Side-chain edits in a minibinder against a Roadblock/LC7 protein

The target is a Roadblock/LC7 domain-containing protein from Myxococcia.

Target sequence: MQIADVSASDRRNRRSDDLATALRFLLAAQRDRAGLTHLILADSEGMLIAWDGDAAECEELAAYAPFIARGEGYVLDSRRLAGVSVHTFKVRNDEELLLLLRGPGEADSLASTLLSSIEGVARILAR

Starting binder sequence: MSRRFERRFTERGWRLRRRFRRLVREFGEVLEEAGLKKEALETELRLALAGVRDRPDLAEEVYREALELLPEGARRKVRRIYRKMRRVFREWEE

Predicted structure:
Amino acid sequence: MQIADVSASDRRNRRSDDLATALRFLLAAQRDRAGLTHLILADSEGMLIAWDGDAAECEELAAYAPFIARGEGYVLDSRRLAGVSVHTFKVRNDEELLLLLRGPGEADSLASTLLSSIEGVARILAR
Amino acid sequence: MSRRFERRFTERGWRLRRRFRRLVREFGEVLEEAGLKKEALETELRLALAGVRDRPDLAEEVYREALELLPEGARRKVRRIYRKMRRVFREWEE
Repeated sequence: MQIADVSASDRRNRRSDDLATALRFLLAAQRDRAGLTHLILADSEGMLIAWDGDAAECEELAAYAPFIARGEGYVLDSRRLAGVSVHTFKVRNDEELLLLLRGPGEADSLASTLLSSIEGVARILAR
Repeated sequence: MSRRFERRFTERGWRLRRRFRRLVREFGEVLEEAGLKKEALETELRLALAGVRDRPDLAEEVYREALELLPEGARRKVRRIYRKMRRVFREWEE
């Protein structure tokens, strides 16, 4: 594996895996602390970036996220979205990300988890 | 979990998912241009979920329903878009 293209690809993959691992640790810690069933980071199109929980469930919830964030949830099955909230925030270079939270909980504890999660994501992605 | 789940989160997997989501948006735009804004939202969600669930049968159902709603000129556009969606489903299996 001595060609430059392969080496560059390996470095990019390793850095991406490190970021994904850090995001997963952050989300797992925040989900556990807040007693959530799901904590999911997705891009503005609903593409899953990082999550804690079953991968298939998280990917499905992420697909709903852009519709919820746009206020177009009236066409969605409200029973499947019970306890779900979606929050838009910006990171470096004005990239817009979505944080989806699901679970039982009081509004105050969810707000604290939301703020801590957004701050942690921003720190990890600034690296 | 299985290699199949891990393969879905590779760079190739992300490119295929992003391509599929763009096709979902294009499909919905045809419906919006035809004056079917509510149907466009429902269609986009159902197609996005079919992609996430790896269910080409559900995507086909949505496609056939959309054809019944659309005028002839718009049907050609969604047929083209749907063929590209089918190609993405096939590439996911690779």

Every structure and every effect on binding described here comes from computation rather than experiment.

Design 1. The edits are R21G+E42A. Binder Arg21 hydrogen-bonds to the backbone of target Glu45 and lies against Met47 and Ala63, while binder Glu42 rests on target Val75. With these edits, binding would probably be severely compromised. No reliable bound arrangement emerges. Glycine removes the arginine's bonding group and may loosen the second helix, but its effect cannot be separated from that of E42A.

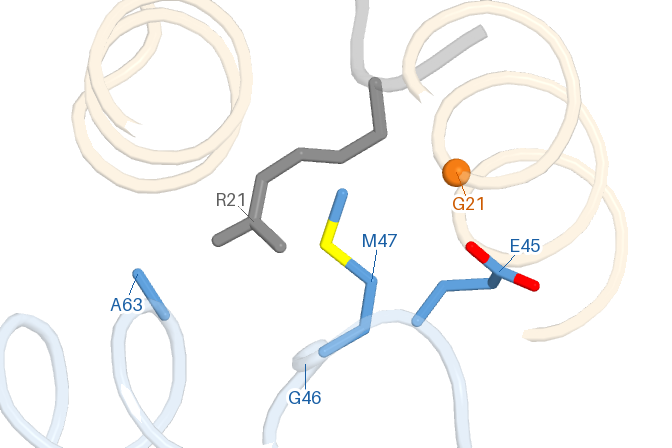
R21G beside target Glu45, Gly46, Met47 and Ala63, with the old side chain gray, the new residue orange and the target's residues blue. Each close-up shows one of several predicted models, with close polar atoms joined by dashes; some don't hold up in repeat predictions, and the text doesn't count them.

Design 2. E42K+L45N changes binder Glu42, next to target Val75, and binder Leu45, which nestles among target Tyr64, Phe67 and Leu76. This variant probably binds far worse than the incumbent, still the starting binder. Its placement is uncertain, but a polar amide is plausibly a poor substitute for leucine on so hydrophobic a patch.

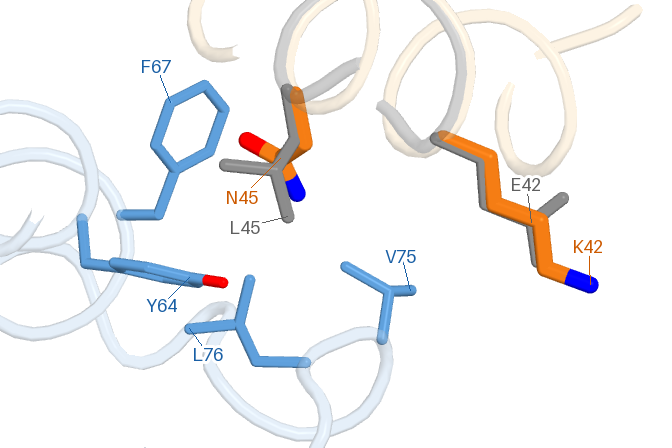
E42K+L45N, overlaid on the earlier pose, near target Tyr64, Phe67, Val75 and Leu76.

Design 3. E11A+R25I replaces binder Glu11, which grazes target Asn13, and binder Arg25, which lies near the similarly charged target Arg70. The prediction is a loss of affinity. Removing a repulsion might be expected to help, and without a dependable model of the complex the loss remains unexplained.

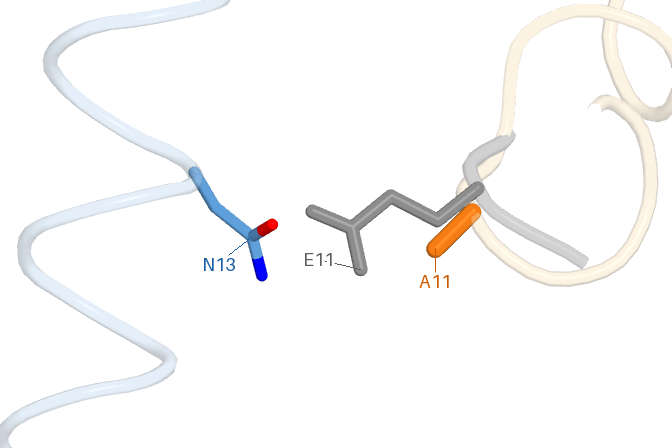
E11A, overlaid on the earlier pose, near target Asn13.

Design 4. L41E+V52I alters the third helix, where binder Leu41 meets target Glu72 and Val75, and binder Val52 meets target Glu59 and Glu60. If both edits are made, binding is likely to suffer greatly. The variant cannot be placed with confidence. Repulsion from target Glu72 is conceivable, but neither edit is tested alone.

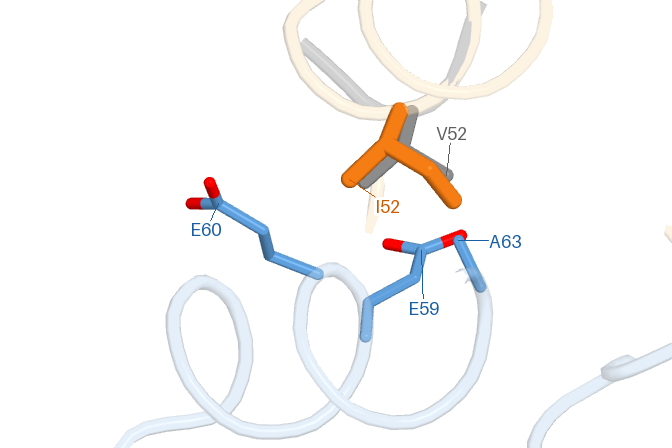
V52I, overlaid on the earlier pose, near target Glu59, Glu60 and Ala63.

Design 5. F5E+L41V replaces binder Phe5, which brushes target Ala56 from the first helix, and shortens binder Leu41, beside target Glu72 and Val75. The variant probably binds far better, and it becomes the incumbent. Glu5 rests on target Ala55, while Val41 keeps the leucine's partners and adds target Phe67. Binder Arg8 now leans on target Glu59, although binder Phe9 leaves target Leu48. Shedding an underused aromatic ring or seating the third helix more closely could account for the gain.

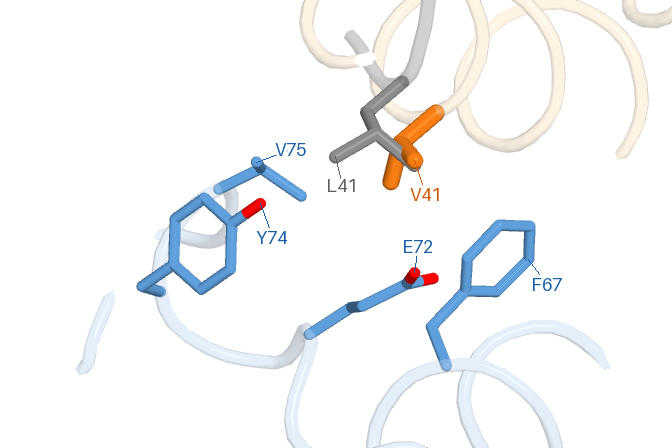
L41V among target Phe67, Glu72, Tyr74 and Val75.

Design 6. E5V+R17H changes binder Glu5, on target Ala55, and binder Arg17, which touches target Met47 and forms a salt bridge with Glu59. A large loss of affinity is predicted, with no trustworthy bound structure. Histidine, shorter and mostly neutral, is unlikely to preserve the bridge, though removing the glutamate may matter as much.

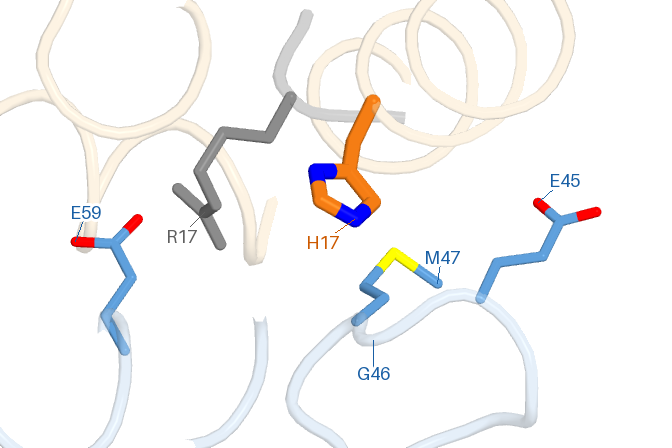
R17H near target Glu45, Gly46, Met47 and Glu59.

Design 7. W14Y+A48Y puts tyrosines in place of binder Trp14, which lies on target Met47, and binder Ala48, which has no persistent partner. With this pair, binding would probably be improved, and the variant becomes the incumbent, retaining F5E+L41V. Tyr14 stays on Met47, while Tyr48 reaches target Ala63 and hydrogen-bonds to the backbone of target Gly46. Binder Phe9 regains target Leu48, whereas binder Arg17, Arg21 and Glu44 lose their respective links to target Glu59, Gly46 and Phe67. Filling unused space at position 48 is an attractive explanation, although W14Y may contribute.

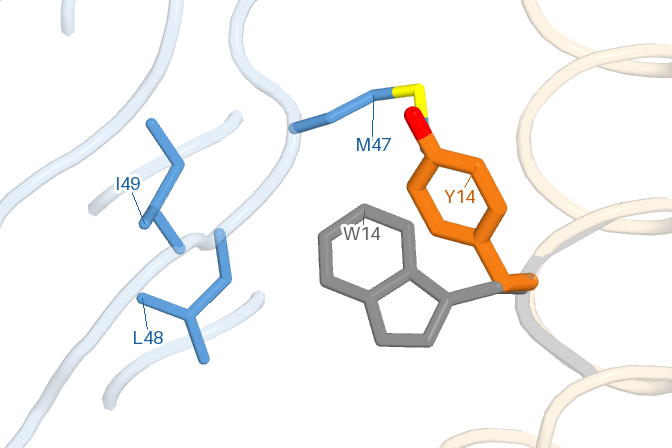
W14Y beside target Met47, Leu48 and Ile49.

Design 8. E5Y+E44R exchanges two binder glutamates, Glu5 against target Ala55 and Glu44 at the edge of target Phe67. The variant probably binds much worse, and its position on the target is unresolved. An aromatic residue may fit poorly at position 5, or the added positive charge may disturb an already arginine-rich binder.

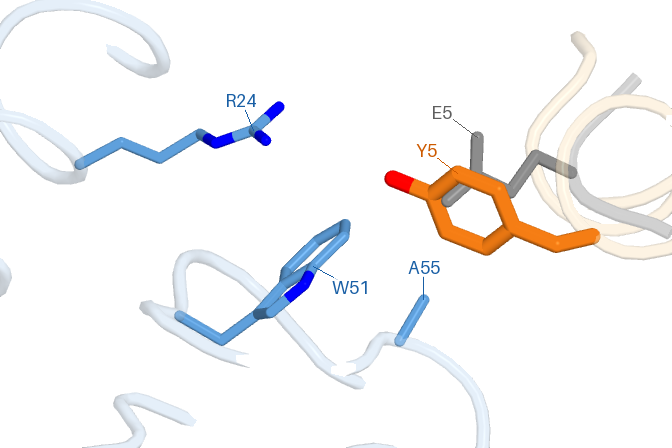
E5Y near target Arg24, Trp51 and Ala55.

Design 9. R4K+L45E affects binder Arg4, which contacts target Ala56 and pairs with Glu59, and binder Leu45, surrounded by target Tyr64, Phe67, Val75 and Leu76. Predicted affinity falls sharply. Lys4 makes no lasting contact, and the new glutamate keeps only Phe67. The likely cost is placing a charge where leucine covers a nonpolar surface.

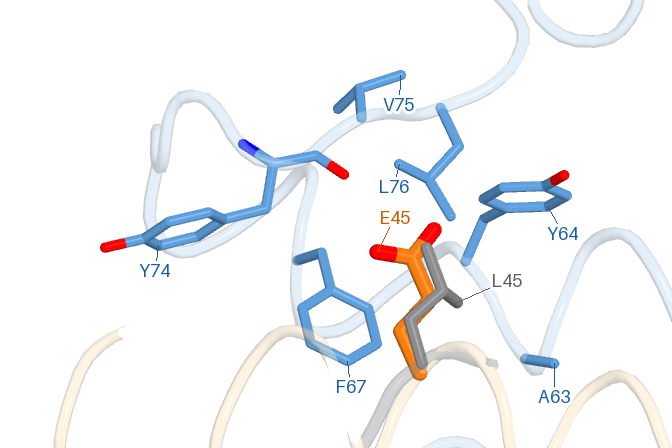
L45E among target Tyr64, Phe67, Val75 and Leu76.

Design 10. R4N+V41A replaces binder Arg4, on target Ala56 and Glu59, and trims binder Val41, on target Phe67, Glu72 and Val75. Binding would probably be little changed, and the incumbent stays. Asn4 has no steady partner, Ala41 retains only Phe67, and binder Tyr48 loses its hydrogen bond. These interactions appear dispensable, which points toward L45E as the main liability in design 9.

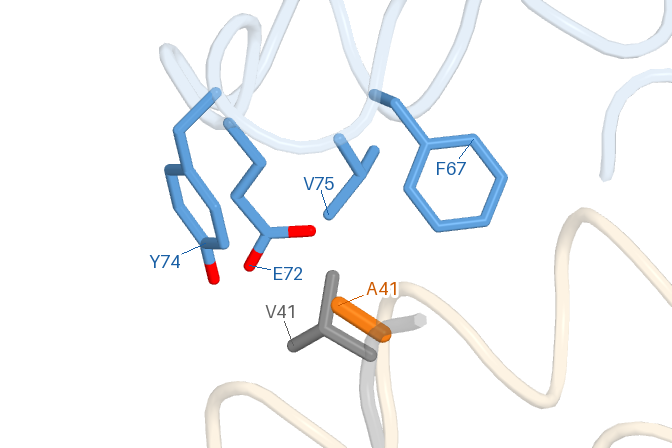
V41A near target Phe67, Glu72, Tyr74 and Val75.

Design 11. V41E+R53K changes binder Val41, again on target Phe67, Glu72 and Val75, and binder Arg53, which lies along target Glu60 in a salt bridge, close to target Arg80. The variant probably binds about equally and is not adopted. Glu41 gives up the valine's packing and sits near the negative Glu72, while Lys53 keeps the bridge without approaching Arg80. Either both edits are tolerated or their effects cancel.

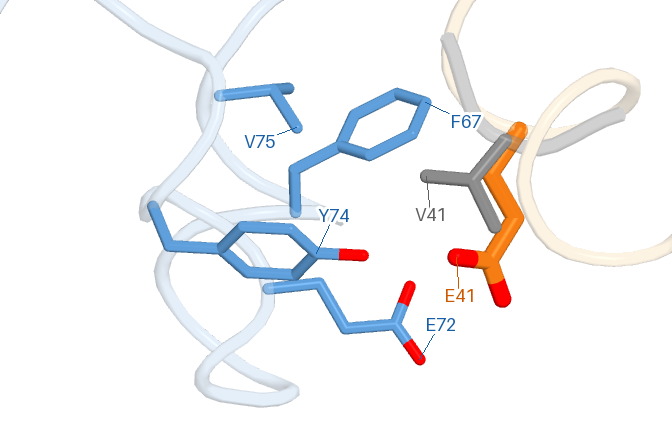
V41E beside target Phe67, Glu72, Tyr74 and Val75.

Design 12. E44K+R53F replaces binder Glu44, which skims target Phe67, and binder Arg53, the partner of target Glu60. The computed result is a large loss of affinity. Lys44 settles on Phe67, and Phe53 touches Glu60 but cannot pair with its charge. Binder Tyr48 also trades target Gly46 and Ala63 for Phe67. The missing salt bridge may be responsible, despite a new one between binder Arg25 and target Glu45.

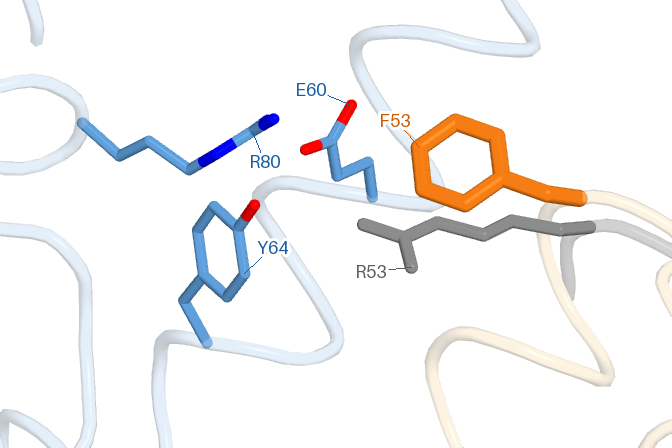
R53F near target Glu60, Tyr64 and Arg80.

Design 13. R8I+V52I changes binder Arg8, salt-bridged to target Glu59, and binder Val52, against target Glu59 and Glu60. If these edits are made, binding is expected to weaken greatly. Both isoleucines touch Glu59, and binder Arg17 takes up a bridge to it, but binder Phe9 loses target Leu48. The charge at position 8 may be hard to replace from elsewhere.

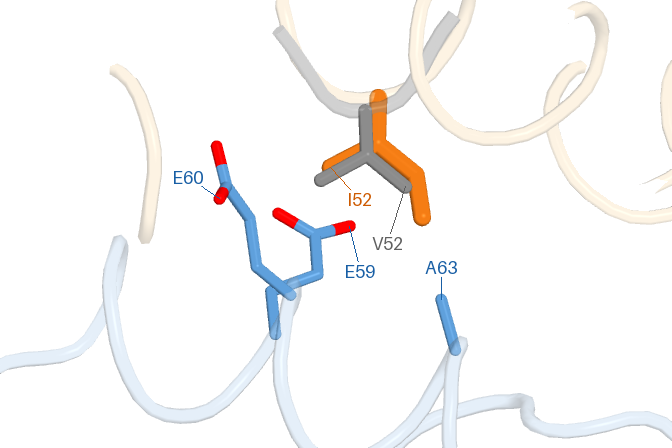
V52I beside target Glu59, Glu60 and Ala63.

Design 14. R21Y+R53F substitutes aromatic rings for binder Arg21, hydrogen-bonded to the backbone of target Glu45, and binder Arg53, paired with target Glu60. The variant probably binds far worse. No convincing complex is obtained, but both sites are acidic and plausibly prefer flexible, positive hydrogen-bond donors.

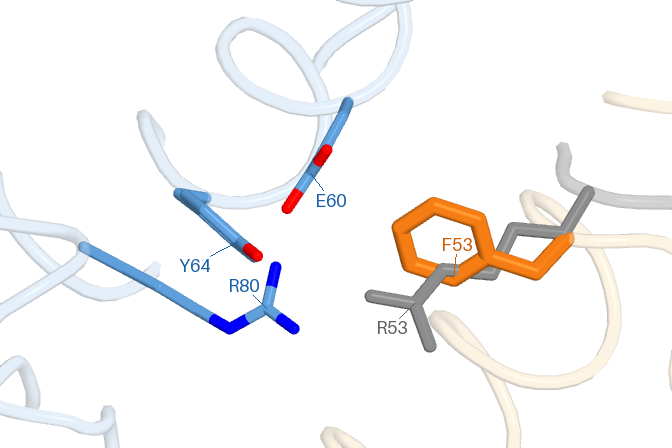
R53F with target Glu60, Tyr64 and Arg80.

Design 15. R21N+Y48T shortens binder Arg21 and Tyr48, which bond to the target backbone at Glu45 and Gly46, respectively. The pair gives a predicted loss of affinity. Asn21 only grazes target Glu45 and Met47, and Thr48 scarcely reaches target Ala63 and Phe67. Both can form hydrogen bonds, but they seem too short to make them with this target loop.

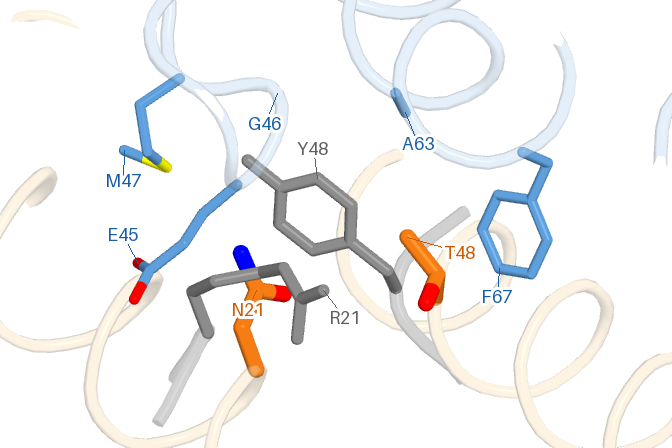
R21N+Y48T near target Glu45, Gly46, Met47, Ala63 and Phe67.

Design 16. F9A+Y48V removes the rings of binder Phe9, against target Leu48, Trp51 and Glu59, and binder Tyr48, against target Gly46 and Ala63. Binding would probably be badly impaired. Ala9 has no stable contact, Val48 just brushes Ala63, and the binder shifts, with its Val52 and Arg53 no longer lying against target Glu60. The two rings may together hold the helices in register.

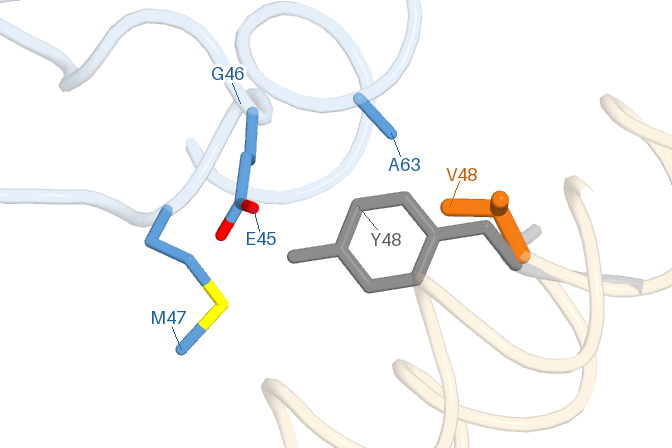
Y48V near target Glu45, Gly46, Met47 and Ala63.

Design 17. L45I+V52I reshapes binder Leu45, on target Tyr64, Phe67, Val75 and Leu76, and binder Val52, on target Glu59 and Glu60. This variant probably binds much worse. Ile45 loses Val75, Ile52 loses Glu60, and the hydrogen bond from binder Tyr48 disappears. Both positions remain hydrophobic, so shape is the likelier cause, perhaps the branch nearer the backbone at position 45.

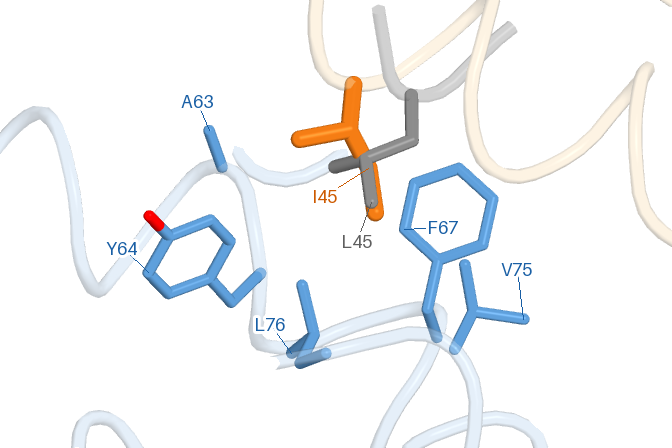
L45I among target Tyr64, Phe67, Val75 and Leu76.

Design 18. F9Q+Y48W changes binder Phe9, on target Leu48, Trp51 and Glu59, and binder Tyr48, on target Gly46 and Ala63. Modelled affinity drops steeply. Gln9 makes only glancing contact with target Arg24 and Trp51, while Trp48 covers target Met47 and Ala63 without the backbone bond. Bulk at position 48 apparently cannot make up for the lost phenylalanine packing, and may carry its own cost.

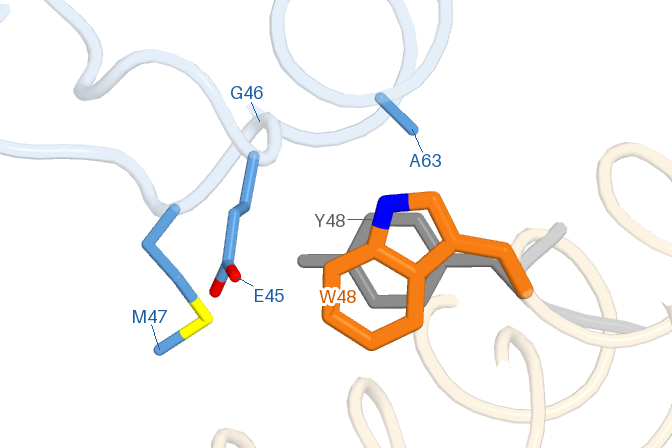
Y48W beside target Glu45, Gly46, Met47 and Ala63.

Design 19. V41E+V52I replaces binder Val41, on target Phe67, Glu72 and Val75, and binder Val52, on target Glu59 and Glu60. Binding would probably be about the same, and the incumbent stays. Glu41 lies near the like charge of Glu72, Ile52 keeps only Glu59, and binder Lys38 gains a possibly compensating hydrogen bond to target Tyr74. This casts suspicion on R8I and L45I in designs 13 and 17. The same Glu41 and Ile52 fare very poorly in design 4, so their tolerance seems to depend on the edits since adopted at positions 5, 14 and 48.

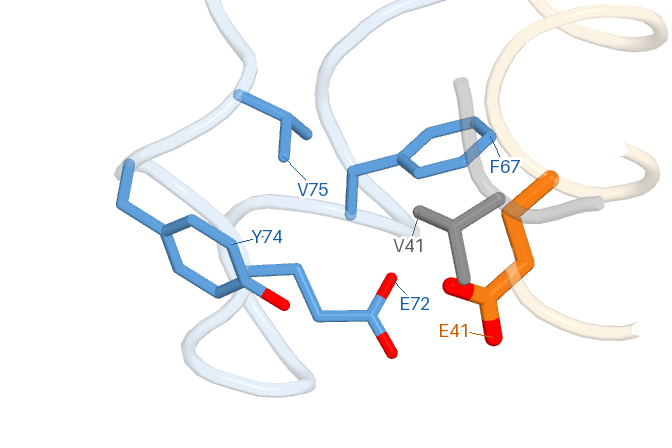
V41E with target Phe67, Glu72, Tyr74 and Val75.

The best binder overall is design 7, which carries F5E+W14Y+L41V+A48Y. Its interface is modelled with confidence, and it is predicted to bind far better than the starting binder.

Final binder sequence: MSRREERRFTERGYRLRRRFRRLVREFGEVLEEAGLKKEAVETELRLYLAGVRDRPDLAEEVYREALELLPEGARRKVRRIYRKMRRVFREWEE

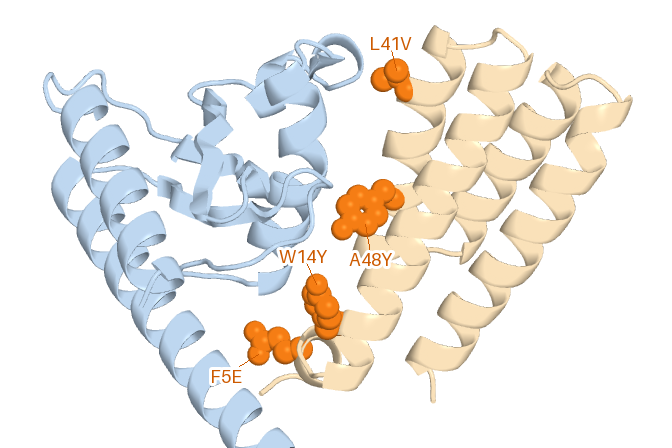
The final complex, with the target pale blue, the binder pale orange and the side chains that differ from the start as orange spheres.

The predictions favor a binder that covers two hydrophobic patches, with Leu45 on target Tyr64, Phe67, Val75 and Leu76, and Phe9 on target Leu48 and Trp51. Between these patches, they favor long hydrogen-bond donors, binder Arg21 and Tyr48, directed at the target backbone of Glu45 and Gly46. The tyrosine's reach may matter more than its bond, which some variants lose at no predicted cost. Target Glu59 and Glu60 are best met by positive side chains, arginine at binder position 8 and arginine or perhaps lysine at 53.

Binder Glu5, Tyr14 and Val41 belong to the favored combination, although position 41 accepts alanine or glutamate in the improved background. The predictions disfavor polar residues or isoleucine at binder position 45, small or polar residues at 9, short ones at 48, and uncharged replacements at 8, 21 and 53. Because the edits all come in pairs, each of these single-position preferences remains an inference.